Scientist: The target is bacterioferritin, an iron-storage protein, from Gammaproteobacteria: MADPRIVGYLNRAVAHELSAVQQYLAQARLTAMWGMSDVSECLRRDAQEELDHADRFMTRMFHYGVAPNGSQLAPVRLGRSMAELLERNRELEMDAVRLYDEAAVYCRRVGAAADAELFESILEDELEHVREIDAQDAAVR

The starting binder is this miniprotein: MFSKRRKKNLKAFKENIKEIKEILKKGKVTDEDKKKFMGKLKGYGLTIDLLWASGKKEEALSFLDKLEKMAN

Folding the sequences together gives this model.
């Protein structure tokens, strides 16, 4: 029997990861139009990583016999400079950090070790992404 | 403070850092070298590219030293 709170967290995670994919792809196109090809390539790689995260969350939902059902994506956030894009992306990554930490804490509390490990693993990826963003921000100052 | 995935591949990560340091010490960075930065260090690779392109050579090397220390 699936814990509905865990399934709820998984579904919210899928929606968040797909929102990140859309934002990073939009930003990759925008920065390419600005002539910043290396930044654009980095954002495309970021989008692929978020898509891989979405796949991992969906895989777990199917383990519970539940299809993802919360597919409204958050609006894409853009900006007028690389610094503004980095700020938008940091905000998006921190939203994931908070969600996945909350989910991991819950999963550990109820003894759902496999789910806790999933959220913790992806939380660590998001925290490293925040560190990458902070280093990029420092480099452009 | 690295991700679980990067911690699993820490030896390769440290080897990648050393390789990029040697590229930078030679003083000329080609477009192919820039692809290696991102392919080997992902978003940290972009940081190196940005620092180097702005003439901040010592900061790029210092950043790699910082990453190497964090990996130990």
């Amino acid at each position: 029997m699936a814990d509905p709170r865990i399934v709820g967290y998984l579904n919210r995670a899928v929606a968040h990861e797909l929102s990140a994919v859309q934002q990073y792809l939009a930003q990759a196109r925008l920065t390419a139009m600005w002539g910043m090809s290396d930044v654009s390539e980095c954002l495309r790689r970021d989008a692929q990583e978020e898509l891989d995260h979405a796949d991992r969350f969906m895989t777990r939902m199917f383990h519970y016999g539940v299809a993802p059902n919360g597919s409204q994506l958050a609006p894409v956030r853009l900006g007028r400079s690389m610094a503004e894009l980095l700020e938008r992306n940091r905000e998006l990554e921190m939203d994931a950090v908070r969600l996945y930490d909350e989910a991991a804490v819950y999963c550990r509390r109820v003894g759902a070790a496999a789910d806790a490990e999933l959220f913790e693993s992806i939380l660590e990826d998001e925290l490293e992404h925040v560190r990458e963003i902070d280093a990029q921000d420092a480099a452009v100052r | 403070m690295f991700s679980k995935r990067r911690k699993k591949n820490l030896k390769a990560f440290k080897e990648n850092i050393k390789e990029i340091k040697e590229i930078l010490k030679k003083g000329k960075v080609t477009d192919e070298d820039k692809k290696k930065f991102m392919g080997k260090l992902k978003g940290y690779g972009l940081t190196i590219d940005l620092l180097w392109a702005s003439g901040k050579k010592e900061e790029a090397l210092s950043f790699l030293d910082k990453l190497e220390k964090m990996a130990n």

How does it sit?

Colleague: The structures and effects on binding here are a prediction model's informed guesses, not measurements. The binder lies across an acidic, helical surface. Near its N-terminus, Ser3 and Lys4 hydrogen-bond to target Glu128 and Glu124, respectively, and Arg6 forms salt bridges with target Glu128 and Glu132. Met38, in binder helix 2, rests against target Asp38, Glu41, Cys42 and Arg45. Binder helix 3 supplies Gly43, Tyr44, Leu46, Thr47, Leu50 and Leu51, reaching target Val39 and the stretch from Glu128 to Val140.

Scientist: What happens with Arg6Ile, Met38Trp and Tyr44Phe in the binder?

Colleague: Predicted affinity is far lower, and the model cannot place the mutant reliably. Isoleucine cannot make Arg6's salt bridges, tryptophan may crowd the surface around target Cys42, and phenylalanine removes a hydroxyl beside target Glu128. Any of these could be responsible.

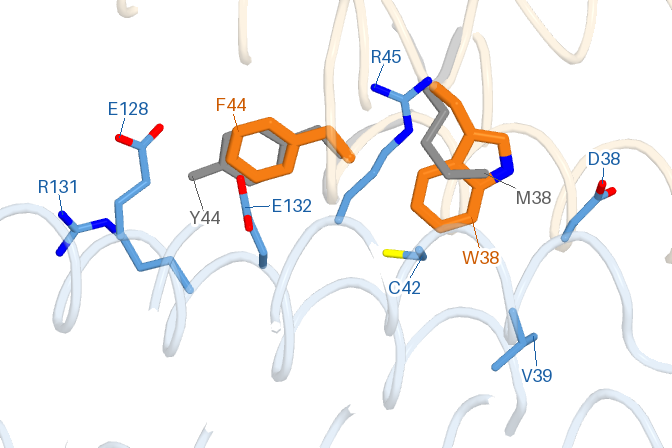
Met38Trp and Tyr44Phe, overlaid on the baseline pose near target Cys42 and Glu128, with old side chains gray, new ones orange and target residues blue. Here and below, any dashes link polar atoms that lie close in one sampled model; the discussion ignores those that don't recur across predictions.

Scientist: And Phe2Lys with Arg6Ala?

Colleague: This mutant is predicted to bind much more weakly. Phe2, in the N-terminal loop, loses its contact with target Glu128, the salt bridges from helix 1 vanish, and Ser3's hydrogen bonds go too. Binder Tyr44 gains contacts, apparently without compensating. The N-terminal segment seems to need its hold on the glutamates.

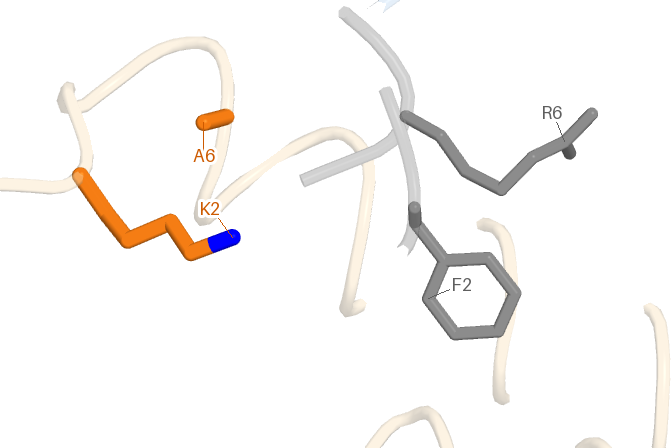
Arg6Ala and Phe2Lys, with the old binder laid onto the new pose and no target residue close enough to draw.

Scientist: What about Phe2Trp and Met38Ile?

Colleague: The predicted effect is negative. Tryptophan makes no lasting contact, and binder Met1 and Ser3 lose their hydrogen bonds. Isoleucine keeps target Asp38 and Cys42 but gives up Glu41 and Arg45, so both regions lose something.

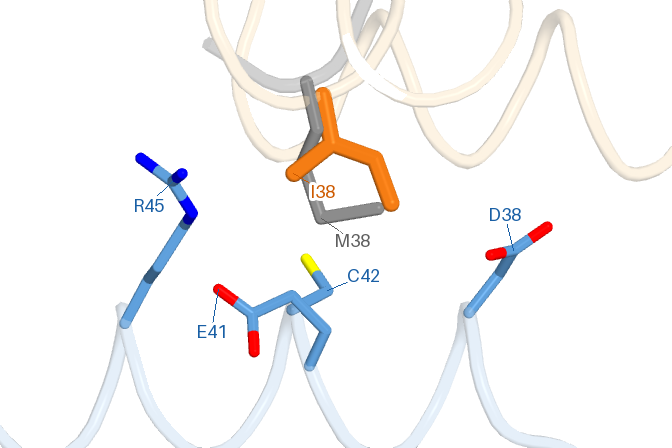
Met38Ile beside target Asp38, Glu41, Cys42 and Arg45.

Scientist: How do Phe2Met, Arg5Glu and Gly43Arg fare?

Colleague: They are predicted to be very damaging, leaving no dependable pose. Gly43's backbone hydrogen-bonds to target Gln136, an approach that may leave little room for a side chain. Glu5 also puts negative charge on helix 1 near target Asp125, while Met2 replaces the ring against target Glu128.

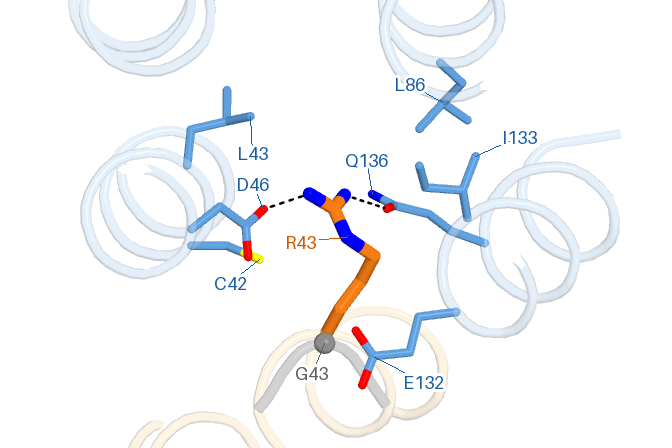
Gly43Arg among target Cys42, Asp46, Glu132 and Gln136.

Scientist: Within helix 3, what about Gly43Tyr, Tyr44Met and Thr47Val?

Colleague: The mutant is far less likely to bind, by the model, and its placement is uncertain. Position 43 gains bulk, Tyr44's ring leaves target Glu128 and Glu132, and valine lacks the hydroxyl with which Thr47 bonds to the backbone of target Gln136.

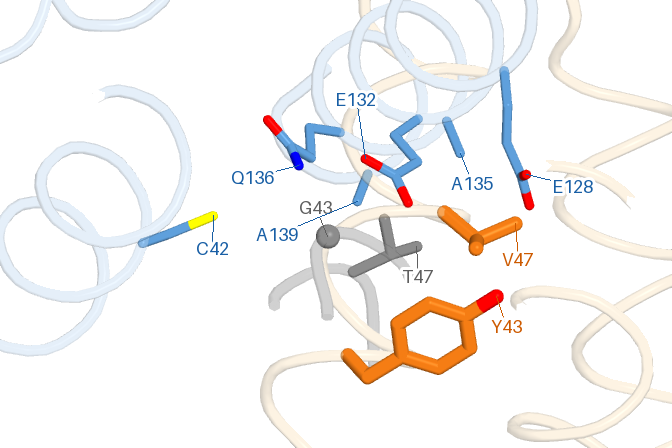
Gly43Tyr and Thr47Val, overlaid on the baseline pose near target Cys42, Ala135 and Gln136.

Scientist: And Asp31Lys with Leu51Tyr?

Colleague: Predicted affinity is higher, so this becomes the baseline. Tyr51, in helix 3, covers target Ala139 as leucine did, and position 31, in helix 2, makes no steady contact either way. Arg6 even loses some packing against target Glu128. The contacts don't explain the gain, though a broader ring or less negative charge might help.

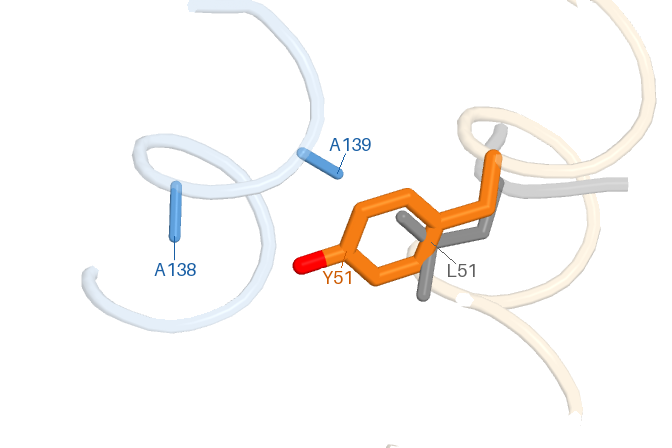
Leu51Tyr beside target Ala138 and Ala139.

Scientist: On that baseline, what do Arg5Lys, Lys35Ile and Gly39Arg do?

Colleague: They are predicted to be tolerated, with about the same result, so the baseline stays. Position 5 remains without a stable partner, and Ile35 and Arg39, in helix 2, only graze target Arg45. Such marginal contacts plausibly count for little.

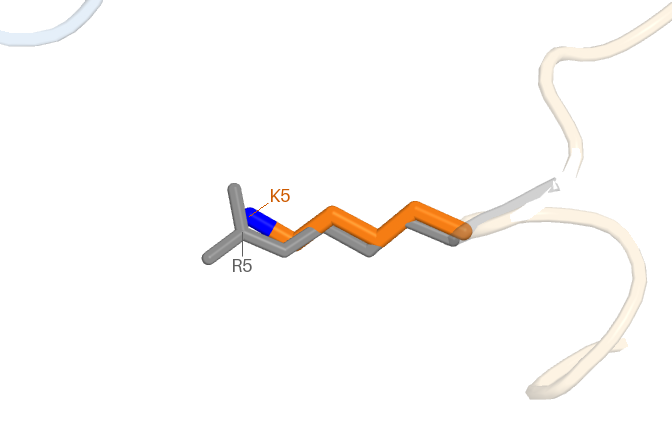
Arg5Lys, with no target residue close enough to draw.

Scientist: What about Ser3Lys and Leu46Lys?

Colleague: The predicted effect is strongly negative, with no trustworthy pose. Leu46 nestles among target Asp38, Val39, Cys42 and Gln136, where a lysine would probably have to bury its charge. Ser3 also gives up the hydroxyl that bonds to target Glu128. An acidic target need not welcome lysine everywhere.

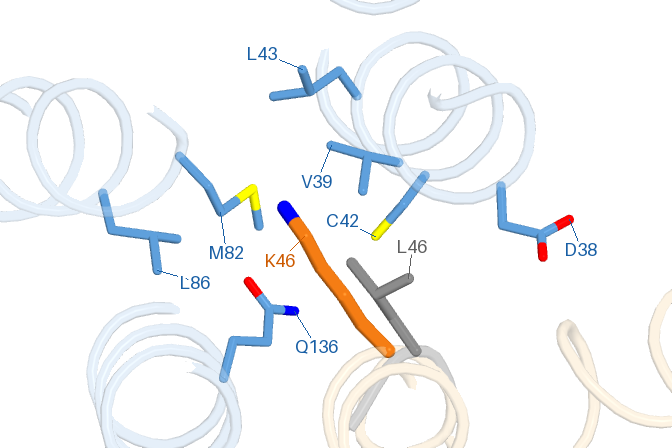
Leu46Lys, overlaid on the baseline pose near target Val39, Cys42 and Gln136.

Scientist: And Gly39Trp, Asp49Arg and Leu50Glu?

Colleague: This mutant is predicted to bind far more weakly, and no clear docking emerges. In helix 3, Arg49 could relieve the repulsion between Asp49 and target Asp38, but Glu50 puts a charge where leucine meets target Ala139 and Val140, a likely cost. Trp39 adds bulk near target Arg45.

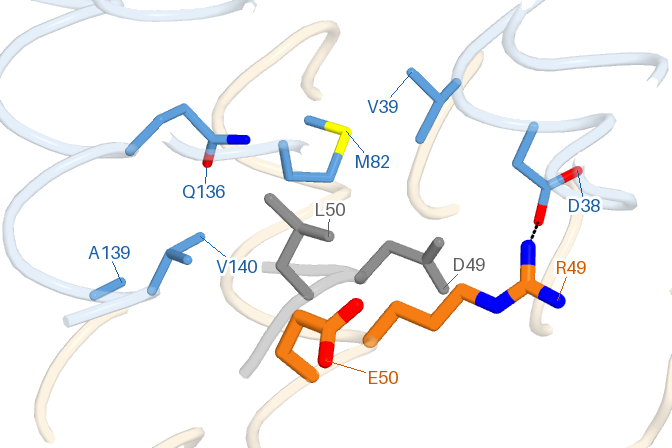
Leu50Glu and Asp49Arg near target Asp38, Ala139 and Val140.

Scientist: How about Lys35Ile, Met38Val and Met70Glu?

Colleague: That combination is predicted to be advantageous and becomes the baseline. Ile35 now lies against target Ser37, Asp38 and Glu41. Val38 keeps target Asp38 and Cys42, trading Arg45 for Glu41. In helix 4, position 70 goes from no stable contact to a salt bridge with target Arg131, and binder Tyr44 gains a hydrogen bond to target Glu128. These gains seem to outweigh lost contacts from binder Met1, Thr47 and Leu50, though no single mutation can take the credit.

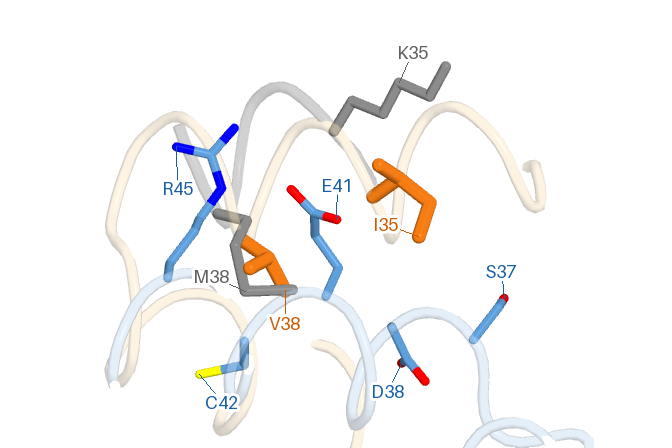
Met38Val and Lys35Ile beside target Ser37, Asp38, Glu41 and Cys42.

Scientist: From there, what do Leu46Lys, Ser54Gln and Glu70Lys do?

Colleague: Predicted affinity is much lower, and the pose is unresolved. Lysine again takes Leu46's largely nonpolar seat, and Lys70 would face target Arg131 with a like charge. Ser54, in helix 3, only brushes target Ala139, making its mutation a weaker suspect.

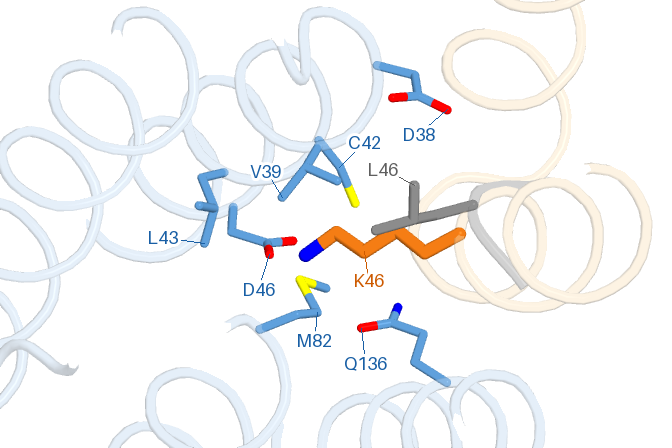
Leu46Lys, overlaid on the baseline pose near target Asp38, Val39 and Cys42.

Scientist: And Phe2Leu with Glu70Tyr?

Colleague: By the model, this is far less likely to bind, with no settled placement. Phe2 only skims target Glu128 and Arg131 here, whereas Glu70 makes a salt bridge that tyrosine cannot. That suggests the charge matters, although every mutant replacing Phe2 so far also fares worse.

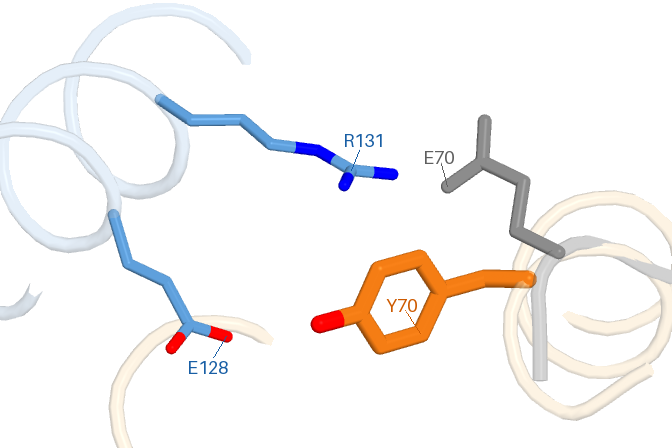
Glu70Tyr, overlaid on the baseline pose near target Glu128 and Arg131.

Scientist: What about Lys34Asn, Val38Leu and Phe63Met?

Colleague: They are predicted to be highly damaging, and the docking becomes unreliable. In helix 2, Asn34 removes a positive charge against target Asp38, and leucine changes the shape facing target Cys42. In helix 4, methionine replaces the ring on target Ala135. Their shares cannot be separated.

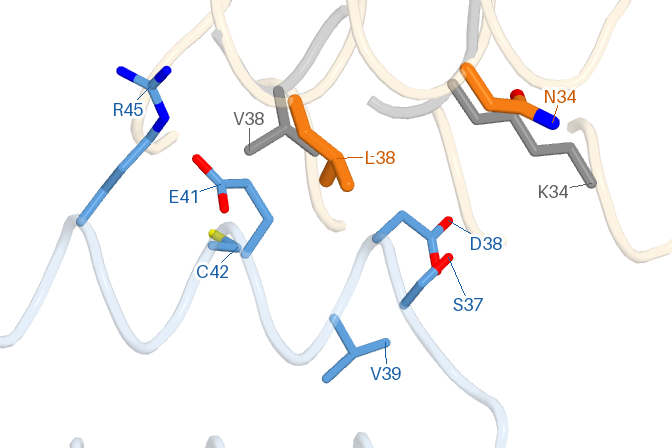
Val38Leu and Lys34Asn, overlaid on the baseline pose near target Asp38, Glu41 and Cys42.

Scientist: How do Ile35Ala, Gly43Asn and Leu67Val fare?

Colleague: The predicted effect is sharply negative, without a credible pose. Alanine would cover less of target Ser37, Asp38 and Glu41, and even asparagine may be too large at Gly43's close approach to target Gln136. Leu67, in helix 4, has only a glancing contact with target Arg131.

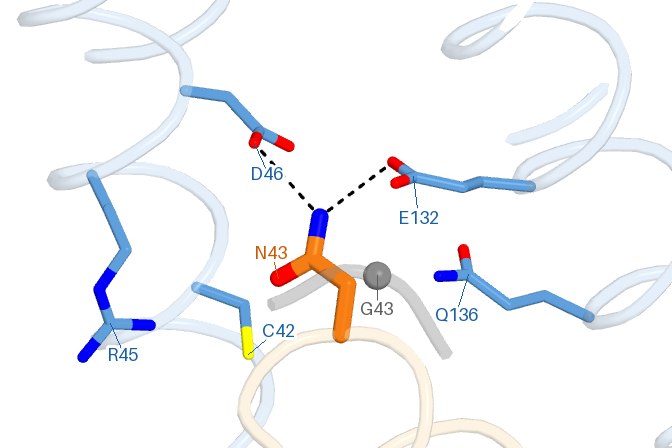
Gly43Asn among target Cys42, Arg45, Glu132 and Gln136.

Scientist: And Ser3Arg, Val38Arg and Thr47Phe?

Colleague: Predicted affinity is far lower, and the model finds no convincing arrangement. Each swaps a small side chain for a large one where the chains already touch: Ser3 at target Glu124 and Glu128, Val38 at target Cys42, and Thr47 at target Ala135. Crowding could outweigh any charge attraction.

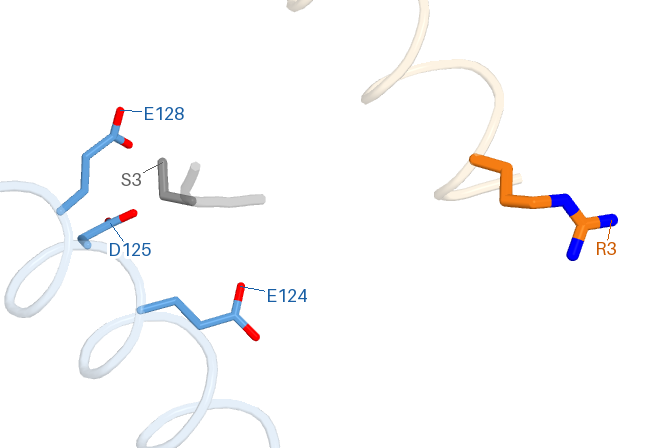
Ser3Arg, overlaid on the baseline pose near target Glu124, Asp125 and Glu128.

Scientist: In helix 1, what about Arg5Lys with Glu19Lys?

Colleague: The mutant is predicted to bind much more weakly. Lys5 keeps arginine's salt bridge with target Asp125, and position 19 stays out of contact. Binder Ile35 and Ser3 lose packing, but Lys34, Thr47 and Leu50 gain contacts, so the interface doesn't readily explain so large a drop. Glu19Lys might disturb the binder itself.

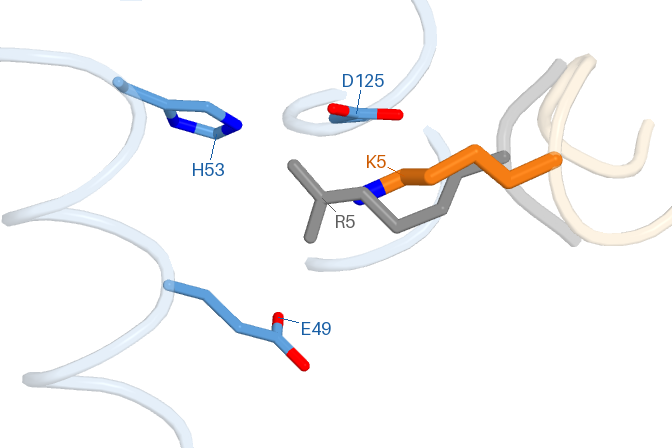
Arg5Lys near target Glu49, His53 and Asp125.

Scientist: And Met1Lys, Arg5Lys and Lys42Ser?

Colleague: This one is predicted to bind more tightly and becomes the baseline. Ser42, in the loop before helix 3, exchanges lysine's salt bridge with target Glu49 for a hydrogen bond to target Glu132. Lys5 gives up the bridge to target Asp125 but escapes repulsion from target Arg56, while position 1 still only grazes target Arg131. Serine may suit the loop better, but it is not tested alone.

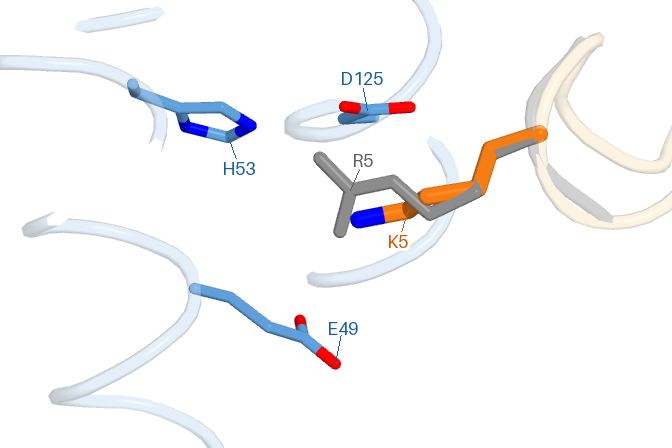
Arg5Lys with target Glu49, His53 and Asp125.

Scientist: What do Lys31Asn and Val38Thr do?

Colleague: The predicted effect is negative. Threonine resembles valine in shape but is polar, and it keeps only target Cys42, losing Asp38 and Glu41. Binder Ile35 also leaves target Glu41, and Asn31 loses a faint contact with target Ser37. Helix 2 seems to sit less snugly.

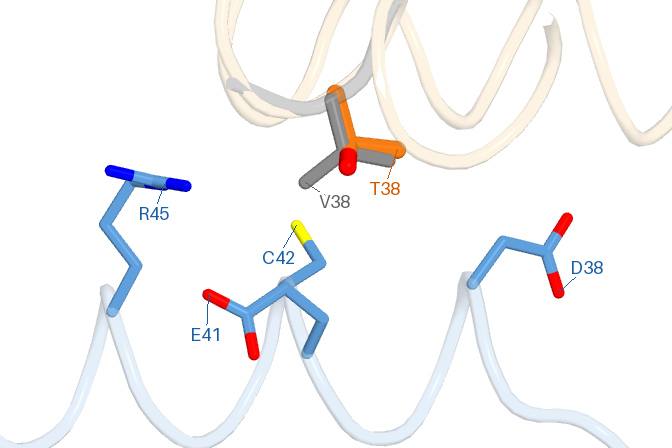
Val38Thr beside target Asp38, Glu41, Cys42 and Arg45.

Scientist: And Phe2Leu, Ile35Arg and Lys56Ile?

Colleague: They are predicted to be severely damaging, with the pose left in doubt. Arginine replaces Ile35's compact contact with target Ser37, Asp38 and Glu41. Isoleucine cannot make the hydrogen bond from Lys56, in the loop after helix 3, to the backbone of target Arg141. Phe2's lightly engaged ring goes too.

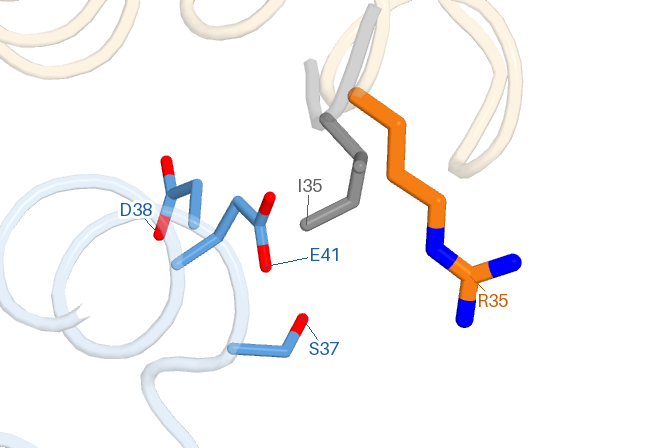
Ile35Arg, overlaid on the baseline pose near target Ser37, Asp38 and Glu41.

Scientist: Which design comes out best overall?

Colleague: The one carrying Met1Lys, Arg5Lys, Asp31Lys, Lys35Ile, Met38Val, Lys42Ser, Leu51Tyr and Met70Glu. Its predicted affinity is far higher than the starting design's, and the model is confident of its interface. Its sequence is: KFSKKRKKNLKAFKENIKEIKEILKKGKVTKEDKIKFVGKLSGYGLTIDLYWASGKKEEALSFLDKLEKEAN

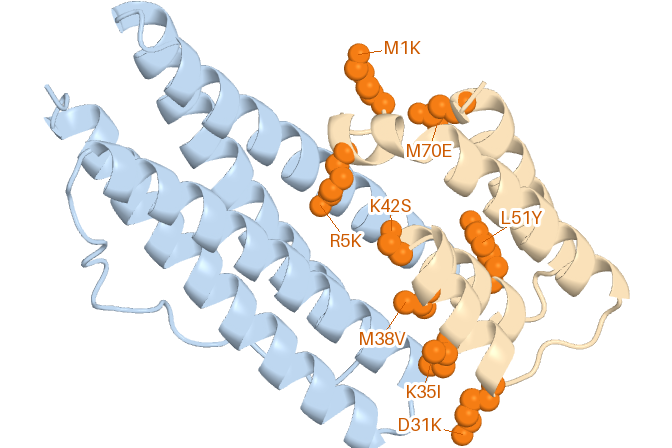
The final complex, with the target pale blue, the binder pale orange and side chains that differ from the start as orange spheres.

Scientist: So what does this target want from a binder?

Colleague: The predictions favor a nonpolar center with well-placed polar partners around it, though grouped mutations make each position's role an inference. On the binder, they favor compact Ile35 and Val38 against the target's Ser37 to Cys42 stretch, Leu46 by target Val39 and Cys42, Leu50 by target Val140, and rings at 51 and 63 over target Ala139 and Ala135. Gly43 and Thr47 stay small beside target Gln136.

For the target's Glu124, Glu128 and Glu132, they favor hydrogen bonds from binder Ser3, Lys4, Ser42 and Tyr44, plus positive Arg6. Binder Glu70 pairs with target Arg131, and Lys56 holds the backbone of target Arg141. They disfavor a side chain at 43, bulk at 3 or 47, large or polar residues at 38, charges at 46 or 50, replacing Phe2, and removing the charge of Arg6 or Glu70.